# Mutating a minibinder against ribosomal protein bL12

The target is the large ribosomal subunit protein bL12 C-terminal domain-containing protein from Protostomia.

Target sequence: MPMMGGVPVGSTESATTAAEDQQQQPTKSSFTVKLVKFDAAKKVPLIKEIKLLVPEMNLVQAKKFVESAPGNVKVDISKDEAEDIKKTLEAAGATIEIE

Starting binder, the first parent: PLYSKRRIKRIIRRYVRRASSSKERRRVIRRLIRIVYRRYRRRQGKKADEAYKEFLLLIEDEDNPNNQLQYALLFVDEIVN

All structures and binding outcomes here are computed, not measured.

## L74Q

Would L74Q be expected to mature affinity? The binder's Leu74, in helix 4, rests against target Lys48.

Result: No, predicted affinity erodes sharply. The mutant has no reliable placement on the target. Leucine probably covers the hydrocarbon stem of the lysine, a job that suits a polar amide poorly.

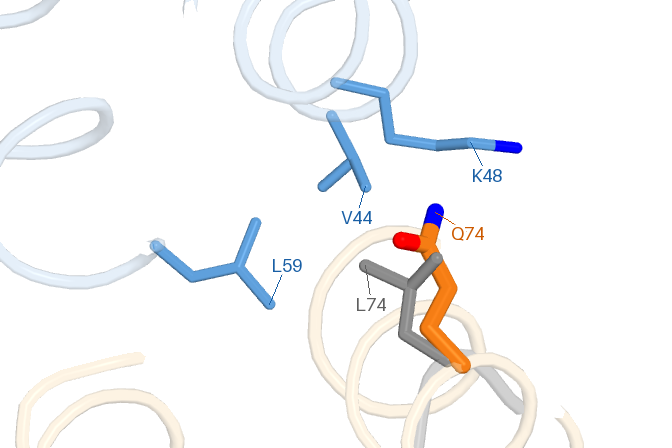
L74Q laid onto the parent's pose near target Val44, Lys48 and Leu59, with the old side chain gray, the new one orange and target residues blue. These views use one predicted model apiece and draw its polar contacts as dashes; a bond that most other predictions lack is treated as absent in the text.

## L74E

Could L74E weaken the predicted interaction? It puts a negative charge where Leu74 meets target Lys48.

Result: Yes, it likely weakens it greatly. No convincing bound arrangement emerges. Although glutamate could in principle pair with lysine, nonpolar contact seems to matter more here.

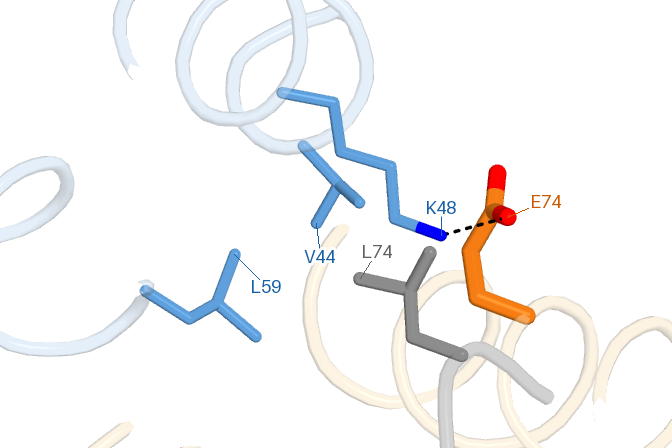
L74E with target Val44, Lys48 and Leu59.

## E54L + E62N

How would a binder carrying E54L + E62N fare? Its Glu54, in helix 3, touches target Asn58, Leu59 and Val60 and hydrogen-bonds to the Leu59 backbone. Its loop residue Glu62 forms a salt bridge with target Lys43 and lies near the like-charged target Glu67.

Result: It is predicted to do far worse than the parent, and its position on the target is uncertain. Leucine's side chain cannot hydrogen-bond and asparagine cannot form a salt bridge, so either mutation, or both, could be responsible.

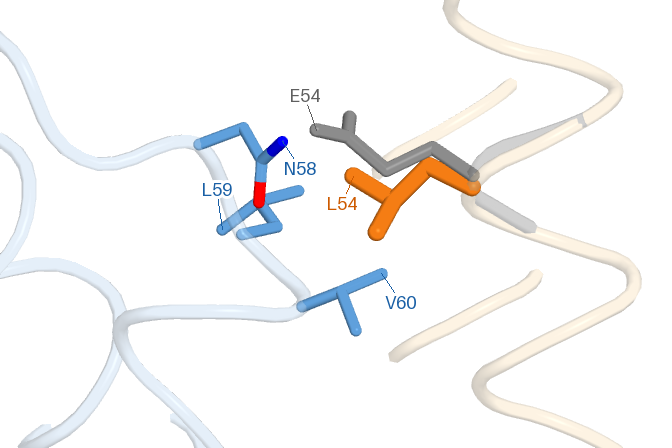
E54L laid onto the parent's pose beside target Asn58, Leu59 and Val60.

## L58M

Would L58M count as affinity-maturing? The binder's Leu58, in helix 3, lies against target Leu59, Val60 and Lys63.

Result: No, predicted affinity stays about flat, and the parent is retained. Met58 reaches the same residues, suggesting that this largely nonpolar patch accepts more than one hydrophobic shape.

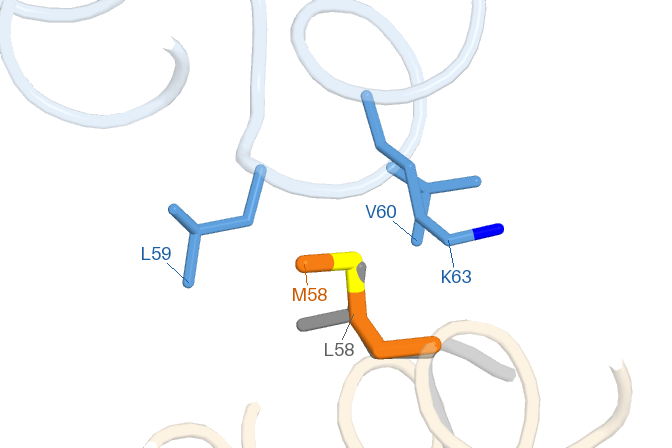
L58M with target Leu59, Val60 and Lys63.

## E54K

Might E54K loosen the modelled complex? It reverses the charge of Glu54, which contacts target Asn58, Leu59 and Val60 and bonds to the Leu59 backbone.

Result: Yes, it likely weakens binding. The mutant cannot be placed with confidence. Lysine cannot accept a hydrogen bond as glutamate does, and it brings positive charge to a lysine-rich target surface; either could contribute.

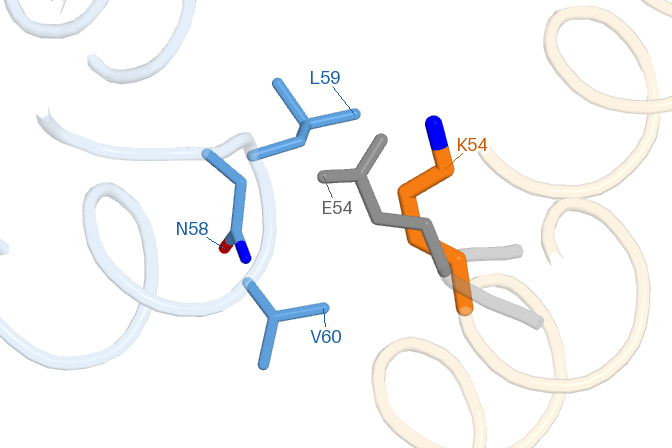
E54K with target Asn58, Leu59 and Val60.

## E50R

Were the binder to carry E50R, how would it compare with the parent? Its Glu50, in helix 3, has no lasting contact with the target.

Result: It is predicted to do better and becomes the parent. Arg50 makes no lasting contact either, so the contacts do not explain the gain.

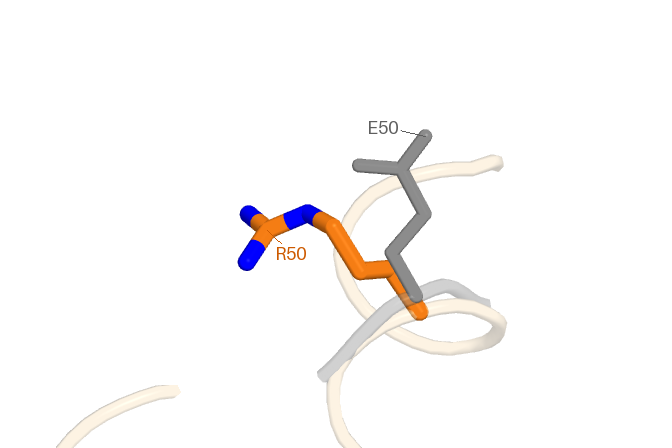
E50R, with no target residue close enough to draw.

## L74H

Would L74H be considered an affinity-maturing mutation? An imidazole ring replaces the leucine that leans on target Lys48.

Result: No, computed affinity erodes. His74 keeps the Lys48 contact and also reaches target Leu59. A flat, partly polar ring apparently suits this spot less well than leucine, despite the wider reach.

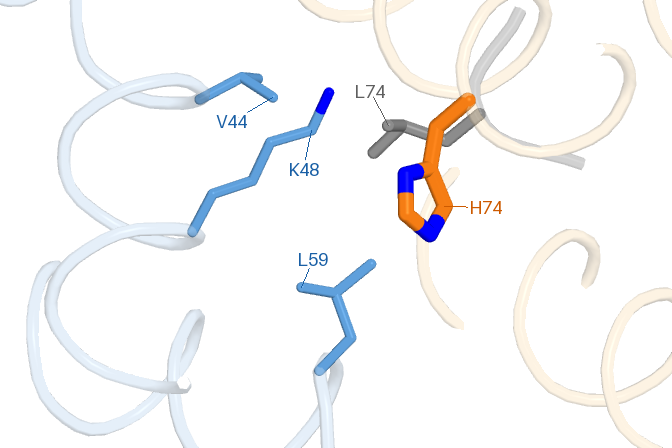
L74H with target Val44, Lys48 and Leu59.

## Y71H

Could Y71H weaken the predicted interaction? The binder's Tyr71, in helix 4, sits against target Val44 and Lys63.

Result: Yes, it likely weakens it severely. No dependable binding geometry appears. Histidine's smaller, more polar ring may be unable to span the valine and the lysine stem.

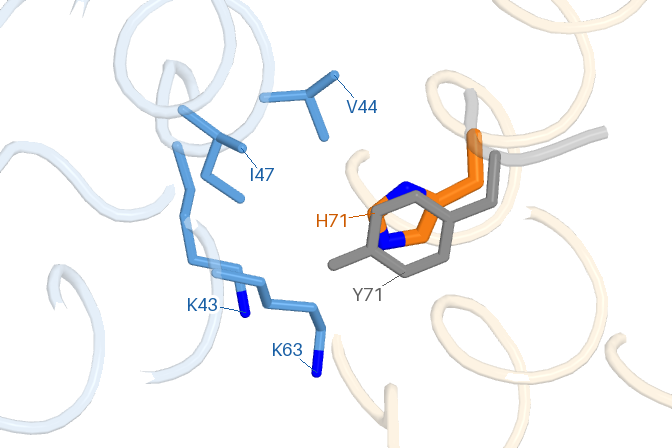
Y71H with target Lys43, Val44, Ile47 and Lys63.

## Q70Y + Y71F

How would Q70Y + Y71F fare against the target? In the binder's helix 4, Gln70 touches target Val44, while Tyr71 touches both Val44 and Lys63.

Result: The mutant is predicted to be far worse than the parent. Yet Tyr70 keeps Val44 and adds contact and a hydrogen bond with target Lys48, and Phe71 keeps its predecessor's partners. The contacts do not account for the drop. Added bulk at 70 or the missing hydroxyl at 71 might, but the two cannot be separated.

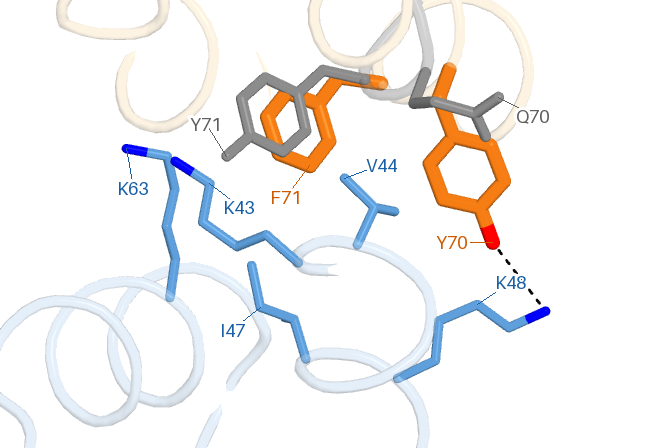
Q70Y + Y71F with target Lys43, Val44, Ile47, Lys48 and Lys63.

## Y71M

Would Y71M be expected to mature affinity? A flexible, nonpolar chain replaces the ring lying against target Val44 and Lys63.

Result: No, predicted affinity falls steeply, and the bound arrangement is unresolved. Hydrophobicity alone seems insufficient; tyrosine's broad ring, perhaps together with its hydroxyl, may be what fits.

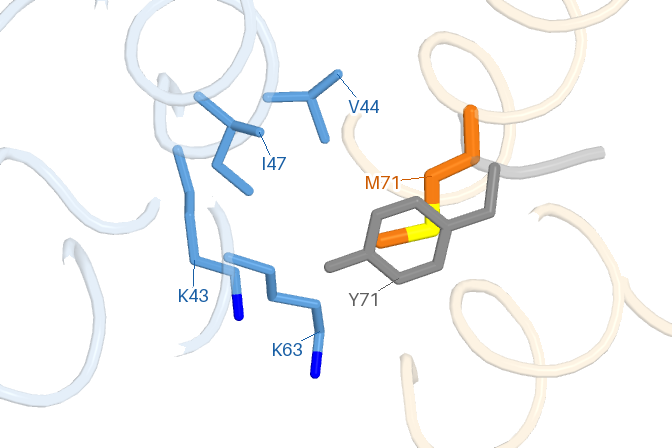
Y71M with target Lys43, Val44, Ile47 and Lys63.

## P65I

Could P65I weaken the modelled interaction? The binder's Pro65, in helix 4, makes no persistent contact with the target.

Result: Unlikely; it is predicted to strengthen it, and this mutant becomes the parent. Ile65 also stays off the target, but binder Asp61 is no longer close to the like-charged target Glu67. Replacing proline may let the neighboring loop settle differently and ease that repulsion.

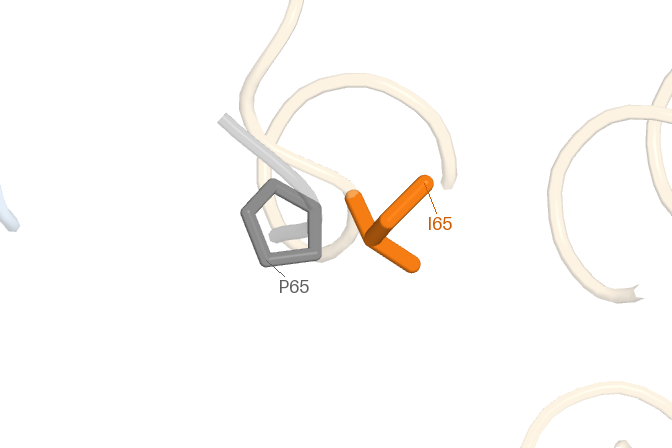
P65I, with no target residue near enough to show.

## Y3P

With Y3P, how would the binder compare with the parent? Its Tyr3 lies in a loop at the N-terminus and has no steady partner on the target.

Result: It is predicted to do worse. Pro3 has no partner either, so the interface offers no explanation. An effect on the binder's own fold is possible.

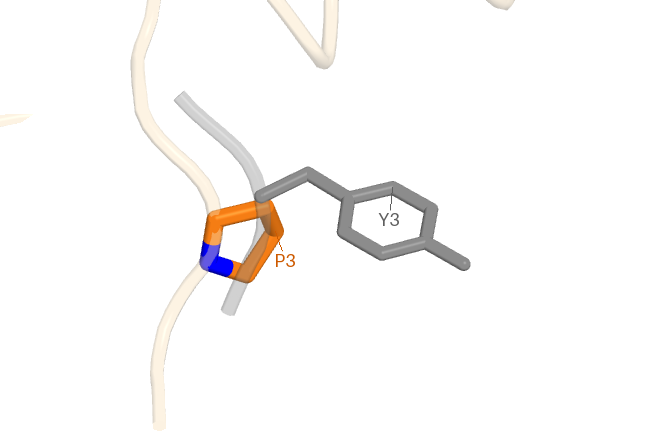
Y3P, with no target residue within drawing range.

## R41K + Q68V

Would R41K + Q68V be considered affinity-maturing? Neither the binder's Arg41, in helix 2, nor its Gln68, in helix 4, touches the target consistently.

Result: Yes, predicted affinity improves, and both mutations pass into the parent. The new side chains make no steady target contact, but binder Tyr71 now reaches target Ile47 and binder Glu62 gains a salt bridge with target Lys63. Binder Asp61 also returns to the vicinity of target Glu67. A small shift in how the binder sits may be the cause, though neither mutation can be credited alone.

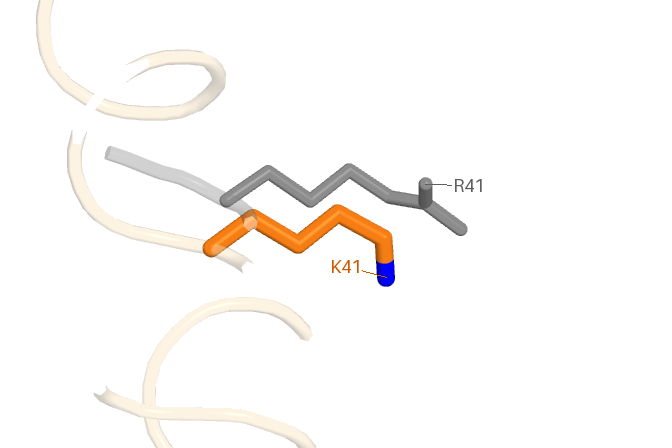
R41K, with no target residue close enough to draw.

## L74W

Might L74W weaken the predicted interaction? It places a large aromatic side chain where Leu74 meets target Lys48.

Result: Yes, it likely weakens it greatly. Trp74 touches target Ile47, Lys48, Lys51 and Leu59, while binder Tyr71 loses Ile47. The bulky ring may crowd the site and disturb its neighbor, so touching more of the target need not mean a better fit.

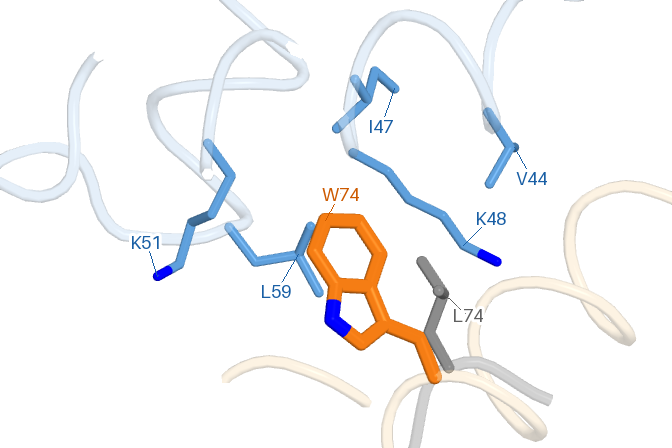
L74W with target Val44, Ile47, Lys48, Lys51 and Leu59.

## D61V + Y71S

How would a binder carrying D61V + Y71S fare? Its loop residue Asp61 forms a salt bridge with target Lys63 and lies near target Glu67. Its Tyr71 contacts target Val44, Ile47 and Lys63.

Result: It is predicted to do far worse than the parent, with no trustworthy placement. Valine removes the charge and serine removes the ring. Earlier Tyr71 mutants suggest that losing the ring could suffice, so the effect of D61V itself is unknown.

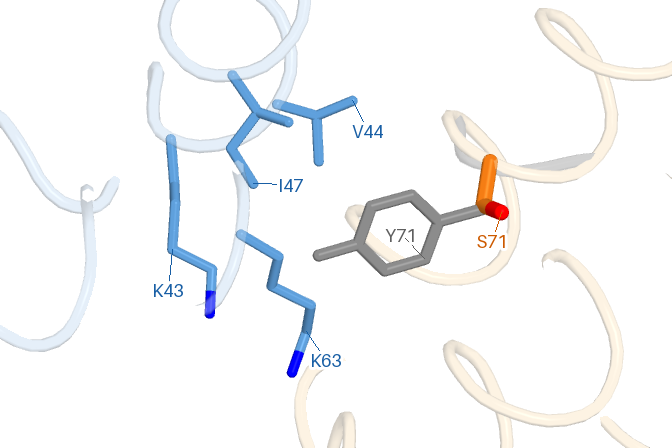
Y71S laid onto the parent's pose beside target Lys43, Val44, Ile47 and Lys63.

## L58V

Would L58V count as affinity-maturing? It shortens the binder side chain that meets target Leu59, Val60 and Lys63.

Result: Yes, computed affinity rises, and the mutant becomes the parent. Val58 keeps the same partners. Binder Glu54 regains a contact with target Asn58 that had lapsed, while binder Glu62 loses its contact and salt bridge with target Lys63. The compact valine may let helix 3 sit more snugly than leucine or methionine does.

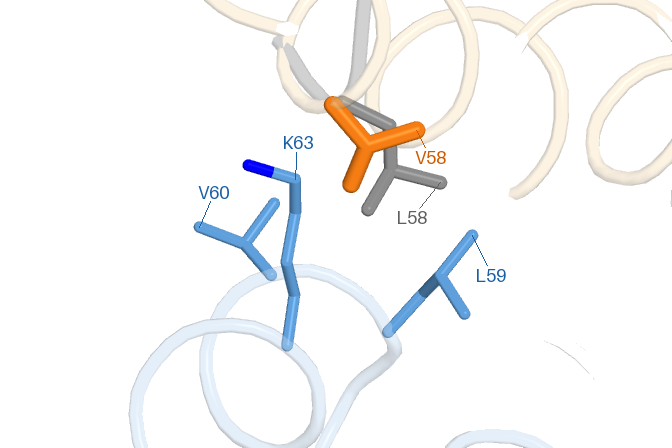
L58V with target Leu59, Val60 and Lys63.

## K53A + E54Q

Could K53A + E54Q weaken the modelled interaction? In the binder's helix 3, Lys53 has no steady target contact, while Glu54 touches target Asn58, Leu59 and Val60 and bonds to the Leu59 backbone.

Result: Unlikely; predicted binding stays similar, and the parent is retained. Ala53 remains out of contact, and Gln54 preserves the glutamate's contacts, hydrogen bond included. That bond may matter more than the negative charge, although E54Q is seen only alongside K53A.

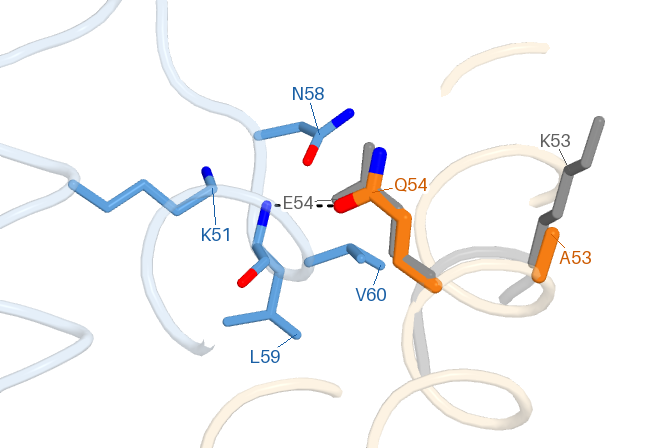
K53A + E54Q with target Lys51, Asn58, Leu59 and Val60.

## What this target wants from a binder

The best design carries R41K + E50R + L58V + P65I + Q68V. It is predicted to bind far better than the starting binder, with a confidently modelled interface.

Final sequence: PLYSKRRIKRIIRRYVRRASSSKERRRVIRRLIRIVYRRYKRRQGKKADRAYKEFLLVIEDEDNINNVLQYALLFVDEIVN

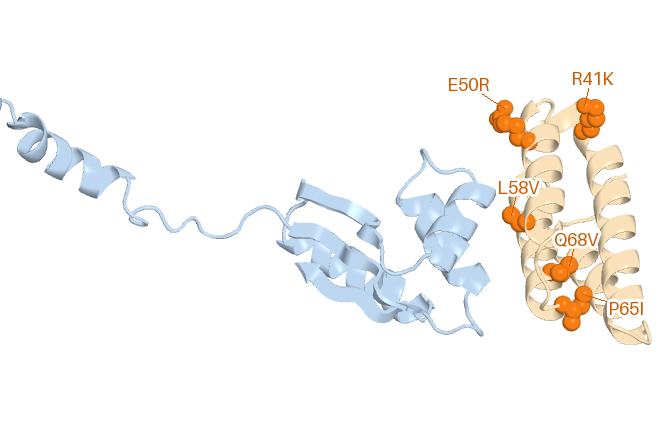
The final complex, with the target pale blue, the binder pale orange and side chains that differ from the start as orange spheres.

In the binder's helix 3, the predictions favor a hydrogen-bond acceptor at 54 for the target's Leu59 backbone: glutamate, or apparently glutamine, rather than lysine. At 58 they favor a compact hydrophobic residue against target Leu59, Val60 and Lys63, with valine ahead of leucine and methionine. Binder Leu57 also covers target Val60 but is untested.

In helix 4, they favor tyrosine at 71, against target Val44, Ile47 and Lys63, and leucine at 74, against target Lys48. Histidine and methionine at 71 are disfavored, as are polar, acidic and aromatic replacements at 74. Binder Asn67 and Gln70 add contact with target Val44, though neither is tested alone.

In the loop between these helices, binder Asp61 and Glu62 pair with target Lys63 and Lys43, respectively. Keeping them acidic is the cautious choice, since each is changed only alongside another mutation.

Overall, the predictions favor preserving these anchors and exploring positions without direct target contact, where most of the retained mutations lie, although Y3P shows that such changes can also cost. They give no support to enlarging an interface side chain simply to touch more of the target.